# Side-chain substitutions in a minibinder for 6-carboxy-5,6,7,8-tetrahydropterin synthase

The target, bacterial 6-carboxy-5,6,7,8-tetrahydropterin synthase: MILVRKYSFQAARKLTKIAPDHICANLHGHTFHITIRIEGPINKKNDFVMDFYDIDKIFNKSVFNLLDHKYLNDIKGLESPTTENLAKWIWNKLVKKLPILKEVNVFENDVYGCVYKGD

The starting binder, 73 residues long: QSPLSAAISSTARLIVQLLKLLPEDEQAEPQQEVGRKMADVDDDDEAEAASFLAYLQETLAEVVAAVEKHRNQ

Computed backbone of the complex, before any changes:
Amino acid sequence: MILVRKYSFQAARKLTKIAPDHICANLHGHTFHITIRIEGPINKKNDFVMDFYDIDKIFNKSVFNLLDHKYLNDIKGLESPTTENLAKWIWNKLVKKLPILKEVNVFENDVYGCVYKGD
Amino acid sequence: QSPLSAAISSTARLIVQLLKLLPEDEQAEPQQEVGRKMADVDDDDEAEAASFLAYLQETLAEVVAAVEKHRNQ
């Protein structure tokens, strides 16, 4: 069974390895939409894979509280905060506490995002 | 990441990987309990982290024994 949990946070960033006249080379605020997928068997004693409360505790401590209302470029490992690097950073924080993690999606808008499944 | 926190993470990952070698009805409860405890542990408390690592190491030994029992059928 695959569980899906969605989160969002707001943060500021600028992209530092692109053309200076690119719009993202300037400081900008963003709402980031995160989806995580976990996989495991249903426990017949309680009919669920994992309590969403426990998933949310892990996400809040490992990701939300570190990124929300922050300037991403000041965070270790996010000095170049592309969507791709953000997805990898989030994966690396979550997988240490959530070994059944299968996928992290990061969407910046309804147009595009990144899907990361680990290395 | 502290040596204890790293050991907790790697031991929990190994438990989950080995549980996949068991029938699904034997995987679910141990995996769910490890997940619940991982959500609760304070890695910054050295005594709590050490106690939790001991719990994971015992759990790992039990899973290894269960996997070996299934392989000897």

Let's begin with the site. One target helix supplied D54, K57, I58 and K61. Beside it lay a loop region from P41 to M50, another carrying K96, K97, P99 and I100, and K102 on a strand. The binder met this lysine-rich surface mainly with its second helix, helped by its first.

Every structure and binding outcome here came from computation, with no experimental measurement behind it. Each variant was built on and compared with the best design up to that point, which we'll call the template.

## M38→F

With M38→F, predicted affinity improved over the template. Binder position 38, on the second helix, lay against the target's K97 both before and after. A flat, rigid ring may cover the hydrocarbon stem of that lysine better than a flexible methionine does. F38 was carried forward.

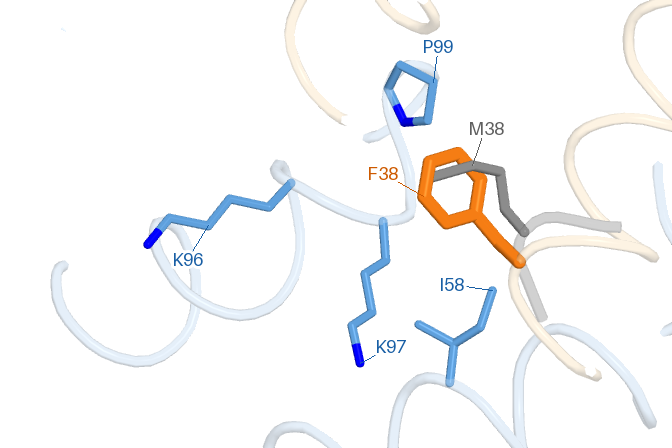
M38→F is shown near target I58, K96, K97 and P99, with the old side chain gray, the new one orange and target residues blue, as in every close-up. Dashes in these pictures mark polar contacts in a single prediction; the description keeps to bonds found in a majority of the models.

## E29→K and D42→E

The predicted effect of E29→K with D42→E was weaker binding. The binder's E29 had rested against the target's K45 in a salt bridge, whereas K29 only grazed target N43. In the binder's loop, D42 had no steady partner, and E42 just brushed target K61. Reversing a charge beside a lysine is the natural suspect, although the pair was never separated. The template stayed.

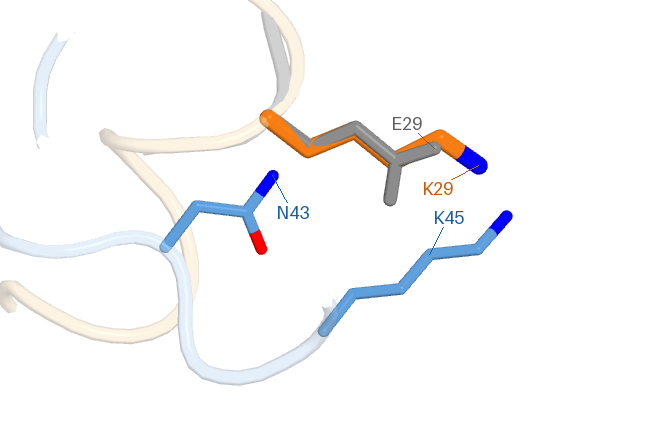
E29→K is shown with target N43 and K45.

## A28→Q

Set against the template, A28→Q came out far worse in the prediction. The binder's A28, on the second helix, had nestled against target P41 and N43, and the variant could not be placed on the target reliably. Presumably this spot had room for a methyl group but not for a long polar side chain. Alanine was kept.

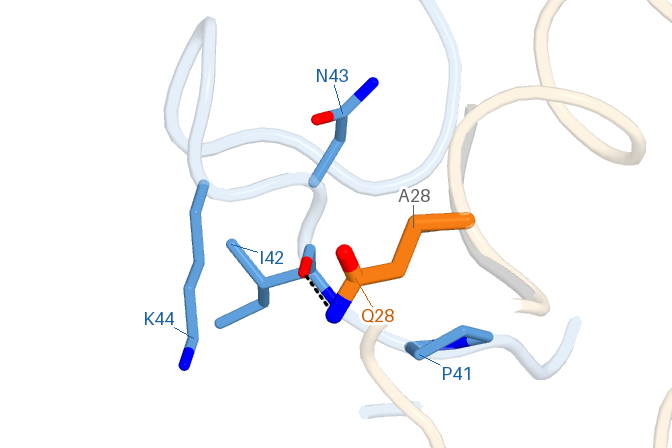
A28→Q is shown with target P41, I42, N43 and K44.

## Q32→S

Against the target, the Q32→S variant was predicted to perform far worse than the template. The binder's Q32 had hydrogen-bonded to target N43 and N46 and to the backbone of F48 and V49, while leaning on N43 and F48. Serine kept only the packing against N43. It was probably too short to stand in for an amide that reaches into the loop and can both donate and accept hydrogen bonds. Glutamine remained.

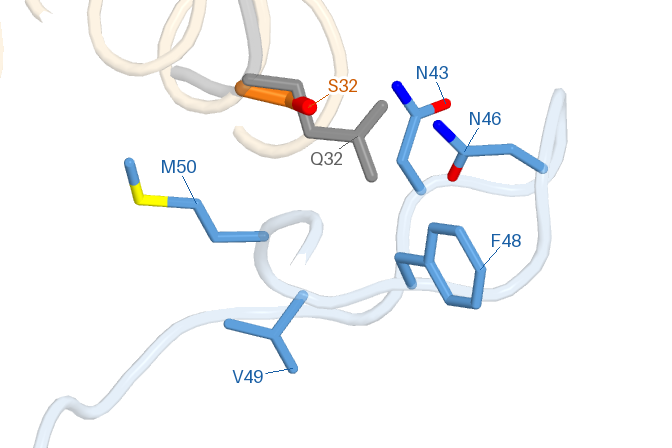
Q32→S is shown with target N43, N46, F48, V49 and M50.

## G35→P

When G35→P was compared with the template, its predicted binding was judged far worse. The binder's G35 had sat in light contact with target M50, D54 and I58, and the proline variant found no dependable binding position. Proline lacks the backbone NH that a helix needs and adds bulk where glycine has none, so distortion or crowding could have been responsible. It was discarded.

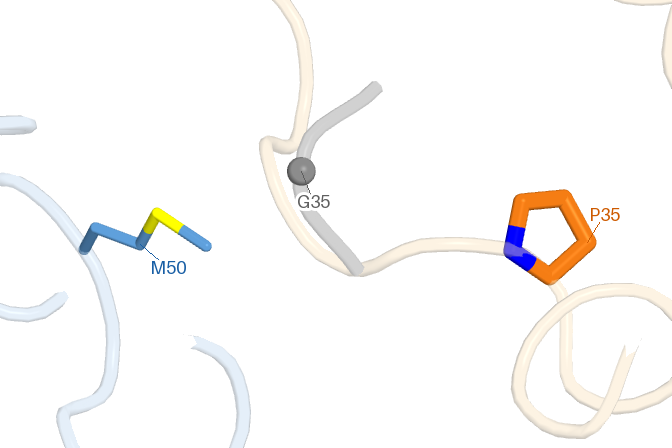
G35→P is shown near target M50, with the variant laid onto the earlier design's pose.

## R36→I

With R36→I in place, the modelled binder engaged the target less well than the template did. Its R36 had lain against target D54, which isoleucine hardly reached. A long, positive side chain plausibly suits that acidic neighbor better than a short, greasy one. Arginine stayed.

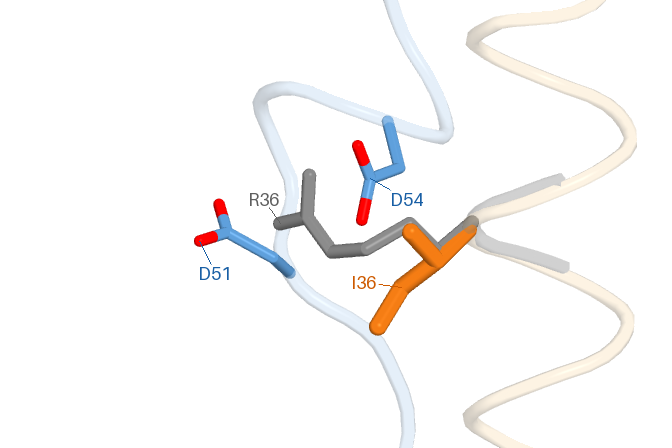
R36→I is shown with target D51 and D54.

## S9→L and R36→Q

For S9→L with R36→Q, predicted affinity fell far below the template's. S9, on the binder's first helix, had touched target K96 and hydrogen-bonded to its backbone, while R36 had met target D54. The variant gave no trustworthy complex to inspect. It removed both a hydroxyl and a positive charge, and the loss could not be assigned to either. Neither substitution was kept.

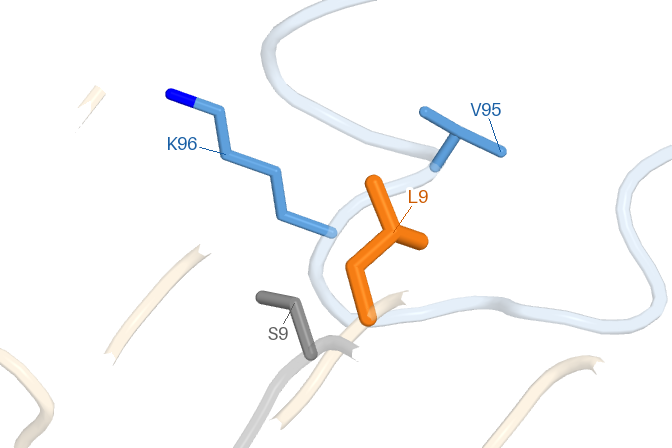
S9→L is shown with target V95 and K96.

## S9→Y

The computed effect of S9→Y was that binding became neither stronger nor weaker. Tyrosine gave up the hydrogen bond to the target's K96 backbone and spread across K96 and K97, so added packing may have paid for the lost bond. Binder position 9 could evidently hold a large side chain, which argues against bulk alone as the trouble with the previous variant. The template kept serine.

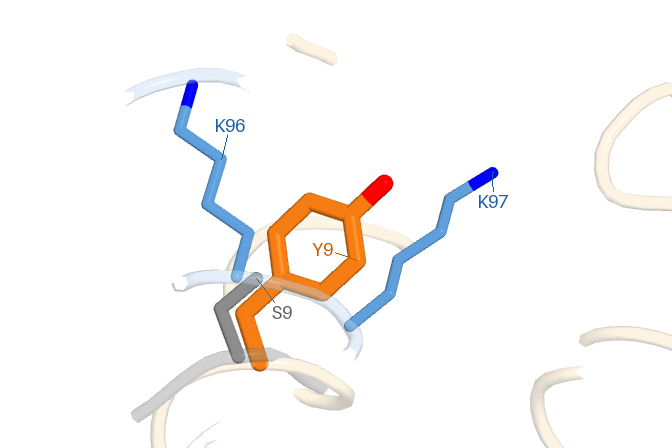
S9→Y is shown with target K96 and K97.

## D43→S

Beside the template, D43→S was computed to be about equivalent. The binder's D43, in a loop, had formed a salt bridge with target K97, and serine made only glancing contact there. An exposed ion pair can be worth little because water competes for both charges, and that may have applied here. Aspartate was retained.

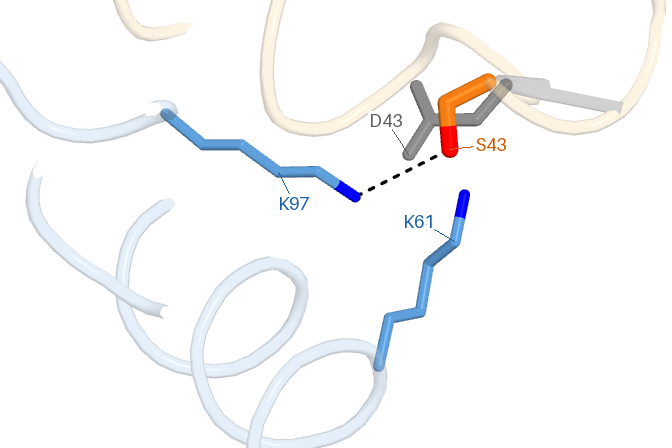
D43→S is shown with target K61 and K97.

## A49→M

The A49→M variant was predicted to perform better against the target than the template. Binder position 49, on the third helix, had no steady target contact with either side chain. Elsewhere, the backbone of the binder's F38 gained a hydrogen bond to target K61. Methionine may have adjusted the binder's own packing, but the contacts offered no direct explanation. M49 joined F38 in the template.

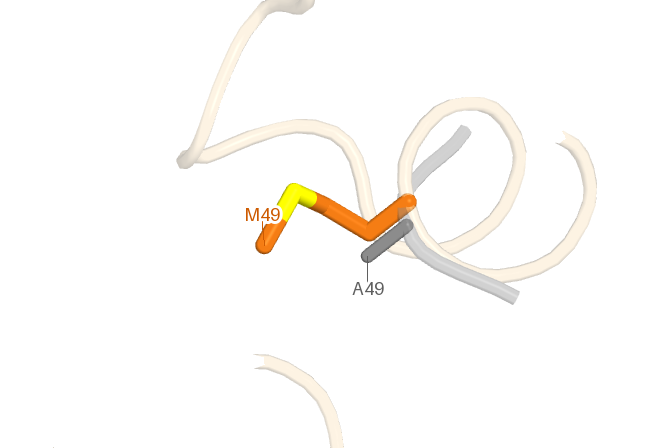
A49→M is shown, with no target residue close enough to be drawn.

## Q31→I and D40→N

The variant with Q31→I and D40→N was judged a better binder than the template in the prediction. On the binder's second helix, Q31 had touched target I100, and isoleucine reached P41 as well, a sensible match for two nonpolar neighbors. The binder's D40 had made a salt bridge with target K57 but sat close to the like charge of D54. Neutral N40 hydrogen-bonded to K57 without that repulsion.

Elsewhere, binder E24 now met target P41, binder Q32 packed against target V49, and binder D43 gained a salt bridge to target K61. This variant alone could not divide the credit, and both substitutions were carried forward.

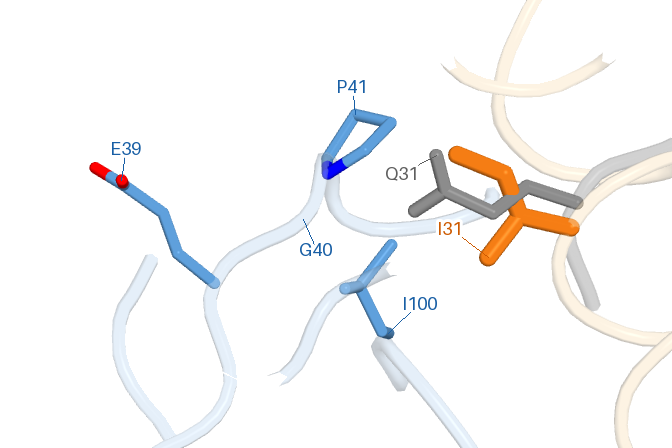
Q31→I is shown with target E39, G40, P41 and I100.

## F38→V and A39→Y

With F38→V and A39→Y in place, predicted engagement was far poorer than the template's. By now the binder's F38 lay against target I58 and K97, and its A39 against D54, K57 and I58. Valine met K97 and P99 instead and lost the backbone bond to K61. Tyrosine kept I58, and both new residues made backbone hydrogen bonds to K97.

The first helix changed partners too: binder S9 moved from target K96 to V95, R13 picked up V95 and P99, and V16 left P99. Swapping large for small and small for large seems to have shifted the whole binder, though neither substitution could be blamed alone. Both were dropped.

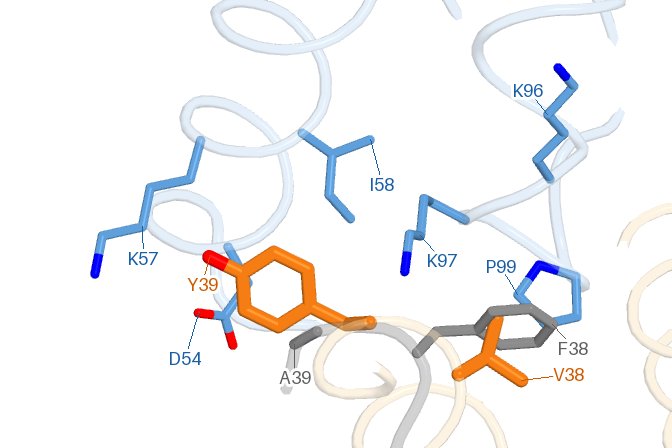
F38→V and A39→Y are shown with target D54, K57, I58, K96, K97 and P99, with the old binder laid onto the new pose.

## S10→E and H70→Y

With S10→E and H70→Y, predicted affinity stayed about level with the template. These positions, on the binder's first and third helices, made no lasting target contact before or after, which probably explains the indifference. The template was unchanged.

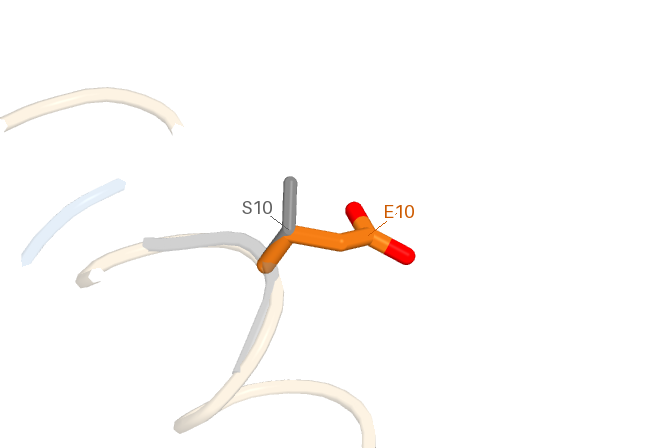
S10→E is shown, with no target residue near enough to be drawn.

## Q27→Y and R71→K

The predicted effect of Q27→Y with R71→K was much weaker binding. On the binder's second helix, Q27 had skimmed target P41, and tyrosine settled against it. Position 71, on the third helix, had no steady partner either way. The contacts did not explain the loss, a reminder that added packing need not mean a better design. The pair was set aside.

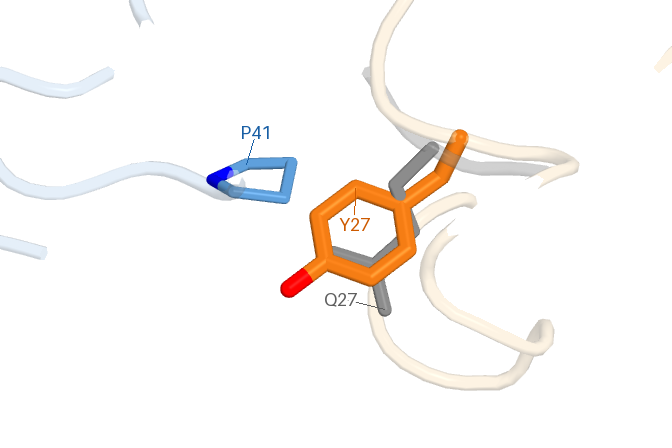
Q27→Y is shown with target P41.

## F38→W

Relative to the template, F38→W was computed to be worse. Tryptophan preserved the contacts with target I58 and K97 and the backbone bond to K61. Farther off, binder V16 lost target I100, and binder E29 stopped packing against target K45 while gaining a hydrogen bond to N43. The larger ring may have nudged the binder out of its best fit. Phenylalanine stayed.

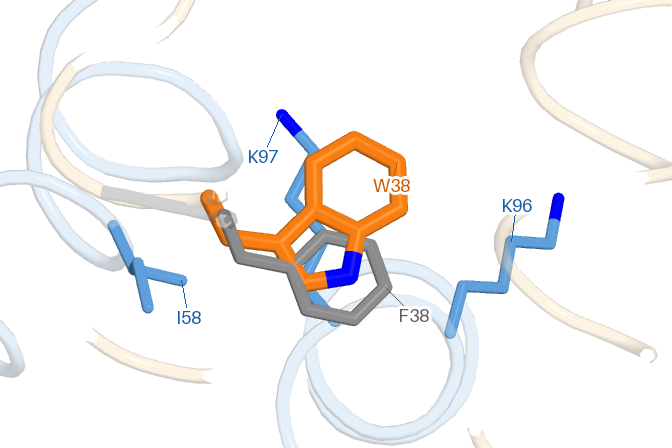
F38→W is shown with target I58, K96 and K97.

## I31→Q and F38→M

Against the target, the variant with I31→Q and F38→M was predicted to do far worse than the template. Both substitutions restored starting residues. Q31 kept target I100 but lost P41, and M38 kept K97 but lost I58 and the bond to K61. Binder E24, Q32 and R36 also lost packing against target P41, V49 and D54, respectively. A new hydrogen bond from binder N40 to target D54 apparently did not compensate. The template stood.

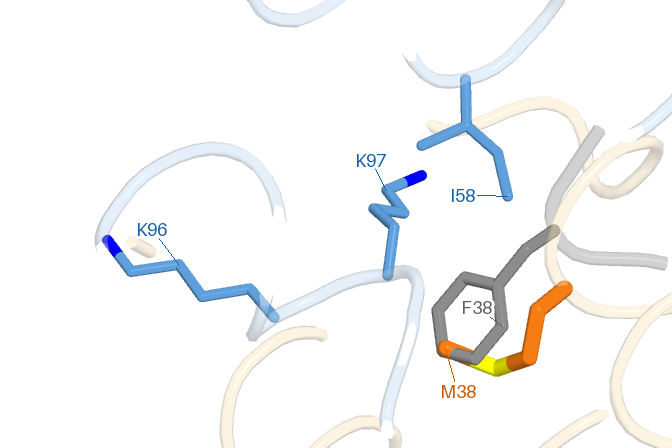
F38→M is shown with target I58, K96 and K97.

## F38→M

When F38→M alone was compared with the template, its predicted binding was judged worse. Methionine again held only target K97, giving up I58 and the bond to K61. This confirmed the computed preference for phenylalanine, which was kept. The drop was smaller than when I31→Q came with it, suggesting that the binder's I31 made a contribution of its own.

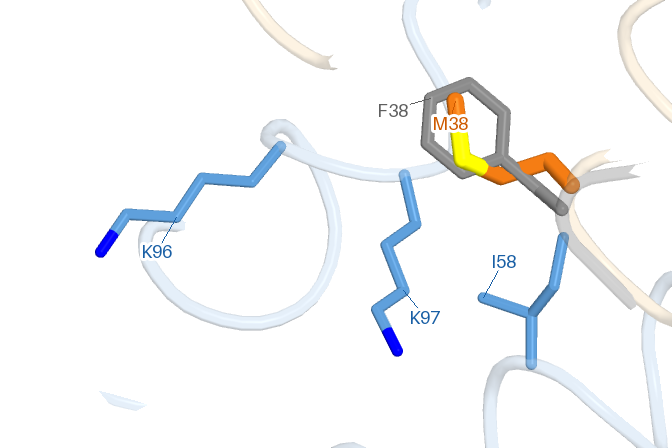
F38→M, as a single substitution, is shown with target I58, K96 and K97.

## L14→R

With L14→R in place, the modelled binder engaged the target about as well as the template. Neither residue at this position on the first helix held a steady target contact, so the new charge probably had little to act on. Leucine remained.

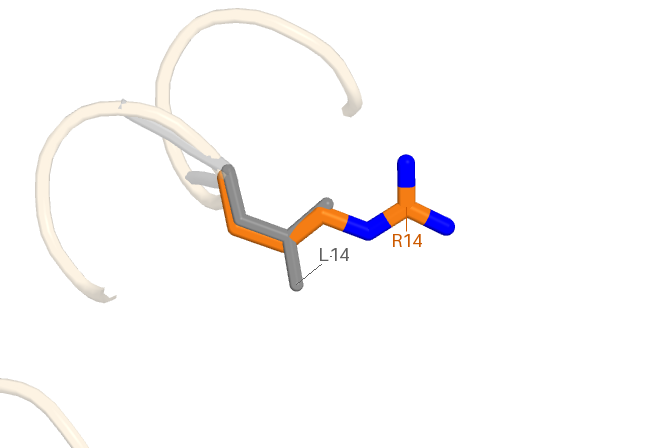
L14→R is shown, with no target residue within drawing distance.

## The resulting design

The best design combined Q31→I, M38→F, D40→N and A49→M. It was predicted to bind far better than the starting binder, and its interface was modelled with confidence.

Its sequence: QSPLSAAISSTARLIVQLLKLLPEDEQAEPIQEVGRKFANVDDDDEAEMASFLAYLQETLAEVVAAVEKHRNQ

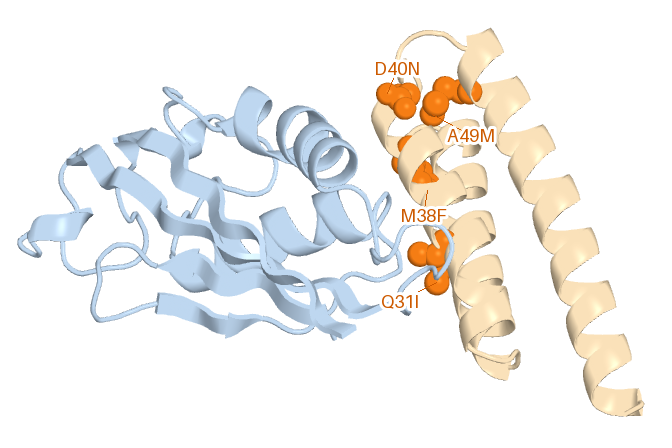
The whole final complex is shown with the target pale blue, the binder pale orange and the side chains that differ from the start as orange spheres.

## What this target wants from a binder

The predictions favored an interface carried by the binder's second helix. They favored glutamine at 32, hydrogen-bonding into the target loop from N43 to V49, and nonpolar side chains on either side: isoleucine at 31 against target P41 and I100, and phenylalanine at 38 against target I58 and K97. At 38, a medium-sized aromatic ring did better than either methionine or tryptophan.

Close approaches appeared to need small residues, alanine at 28 and glycine at 35, and perhaps alanine at 39. Among polar positions, the predictions favored arginine at 36 beside target D54 and, on evidence from paired substitutions only, glutamate at 29 beside target K45 and neutral asparagine at 40 between target D54 and K57. Methionine at 49 was preferred for reasons that stayed unclear, while positions 10, 14, 43 and 70 tolerated the substitutions tried, and 9 accepted tyrosine.

What the predictions argued against was crowding the close approaches, putting proline in the contact helix, shortening Q32, and probably placing like charges side by side across the interface.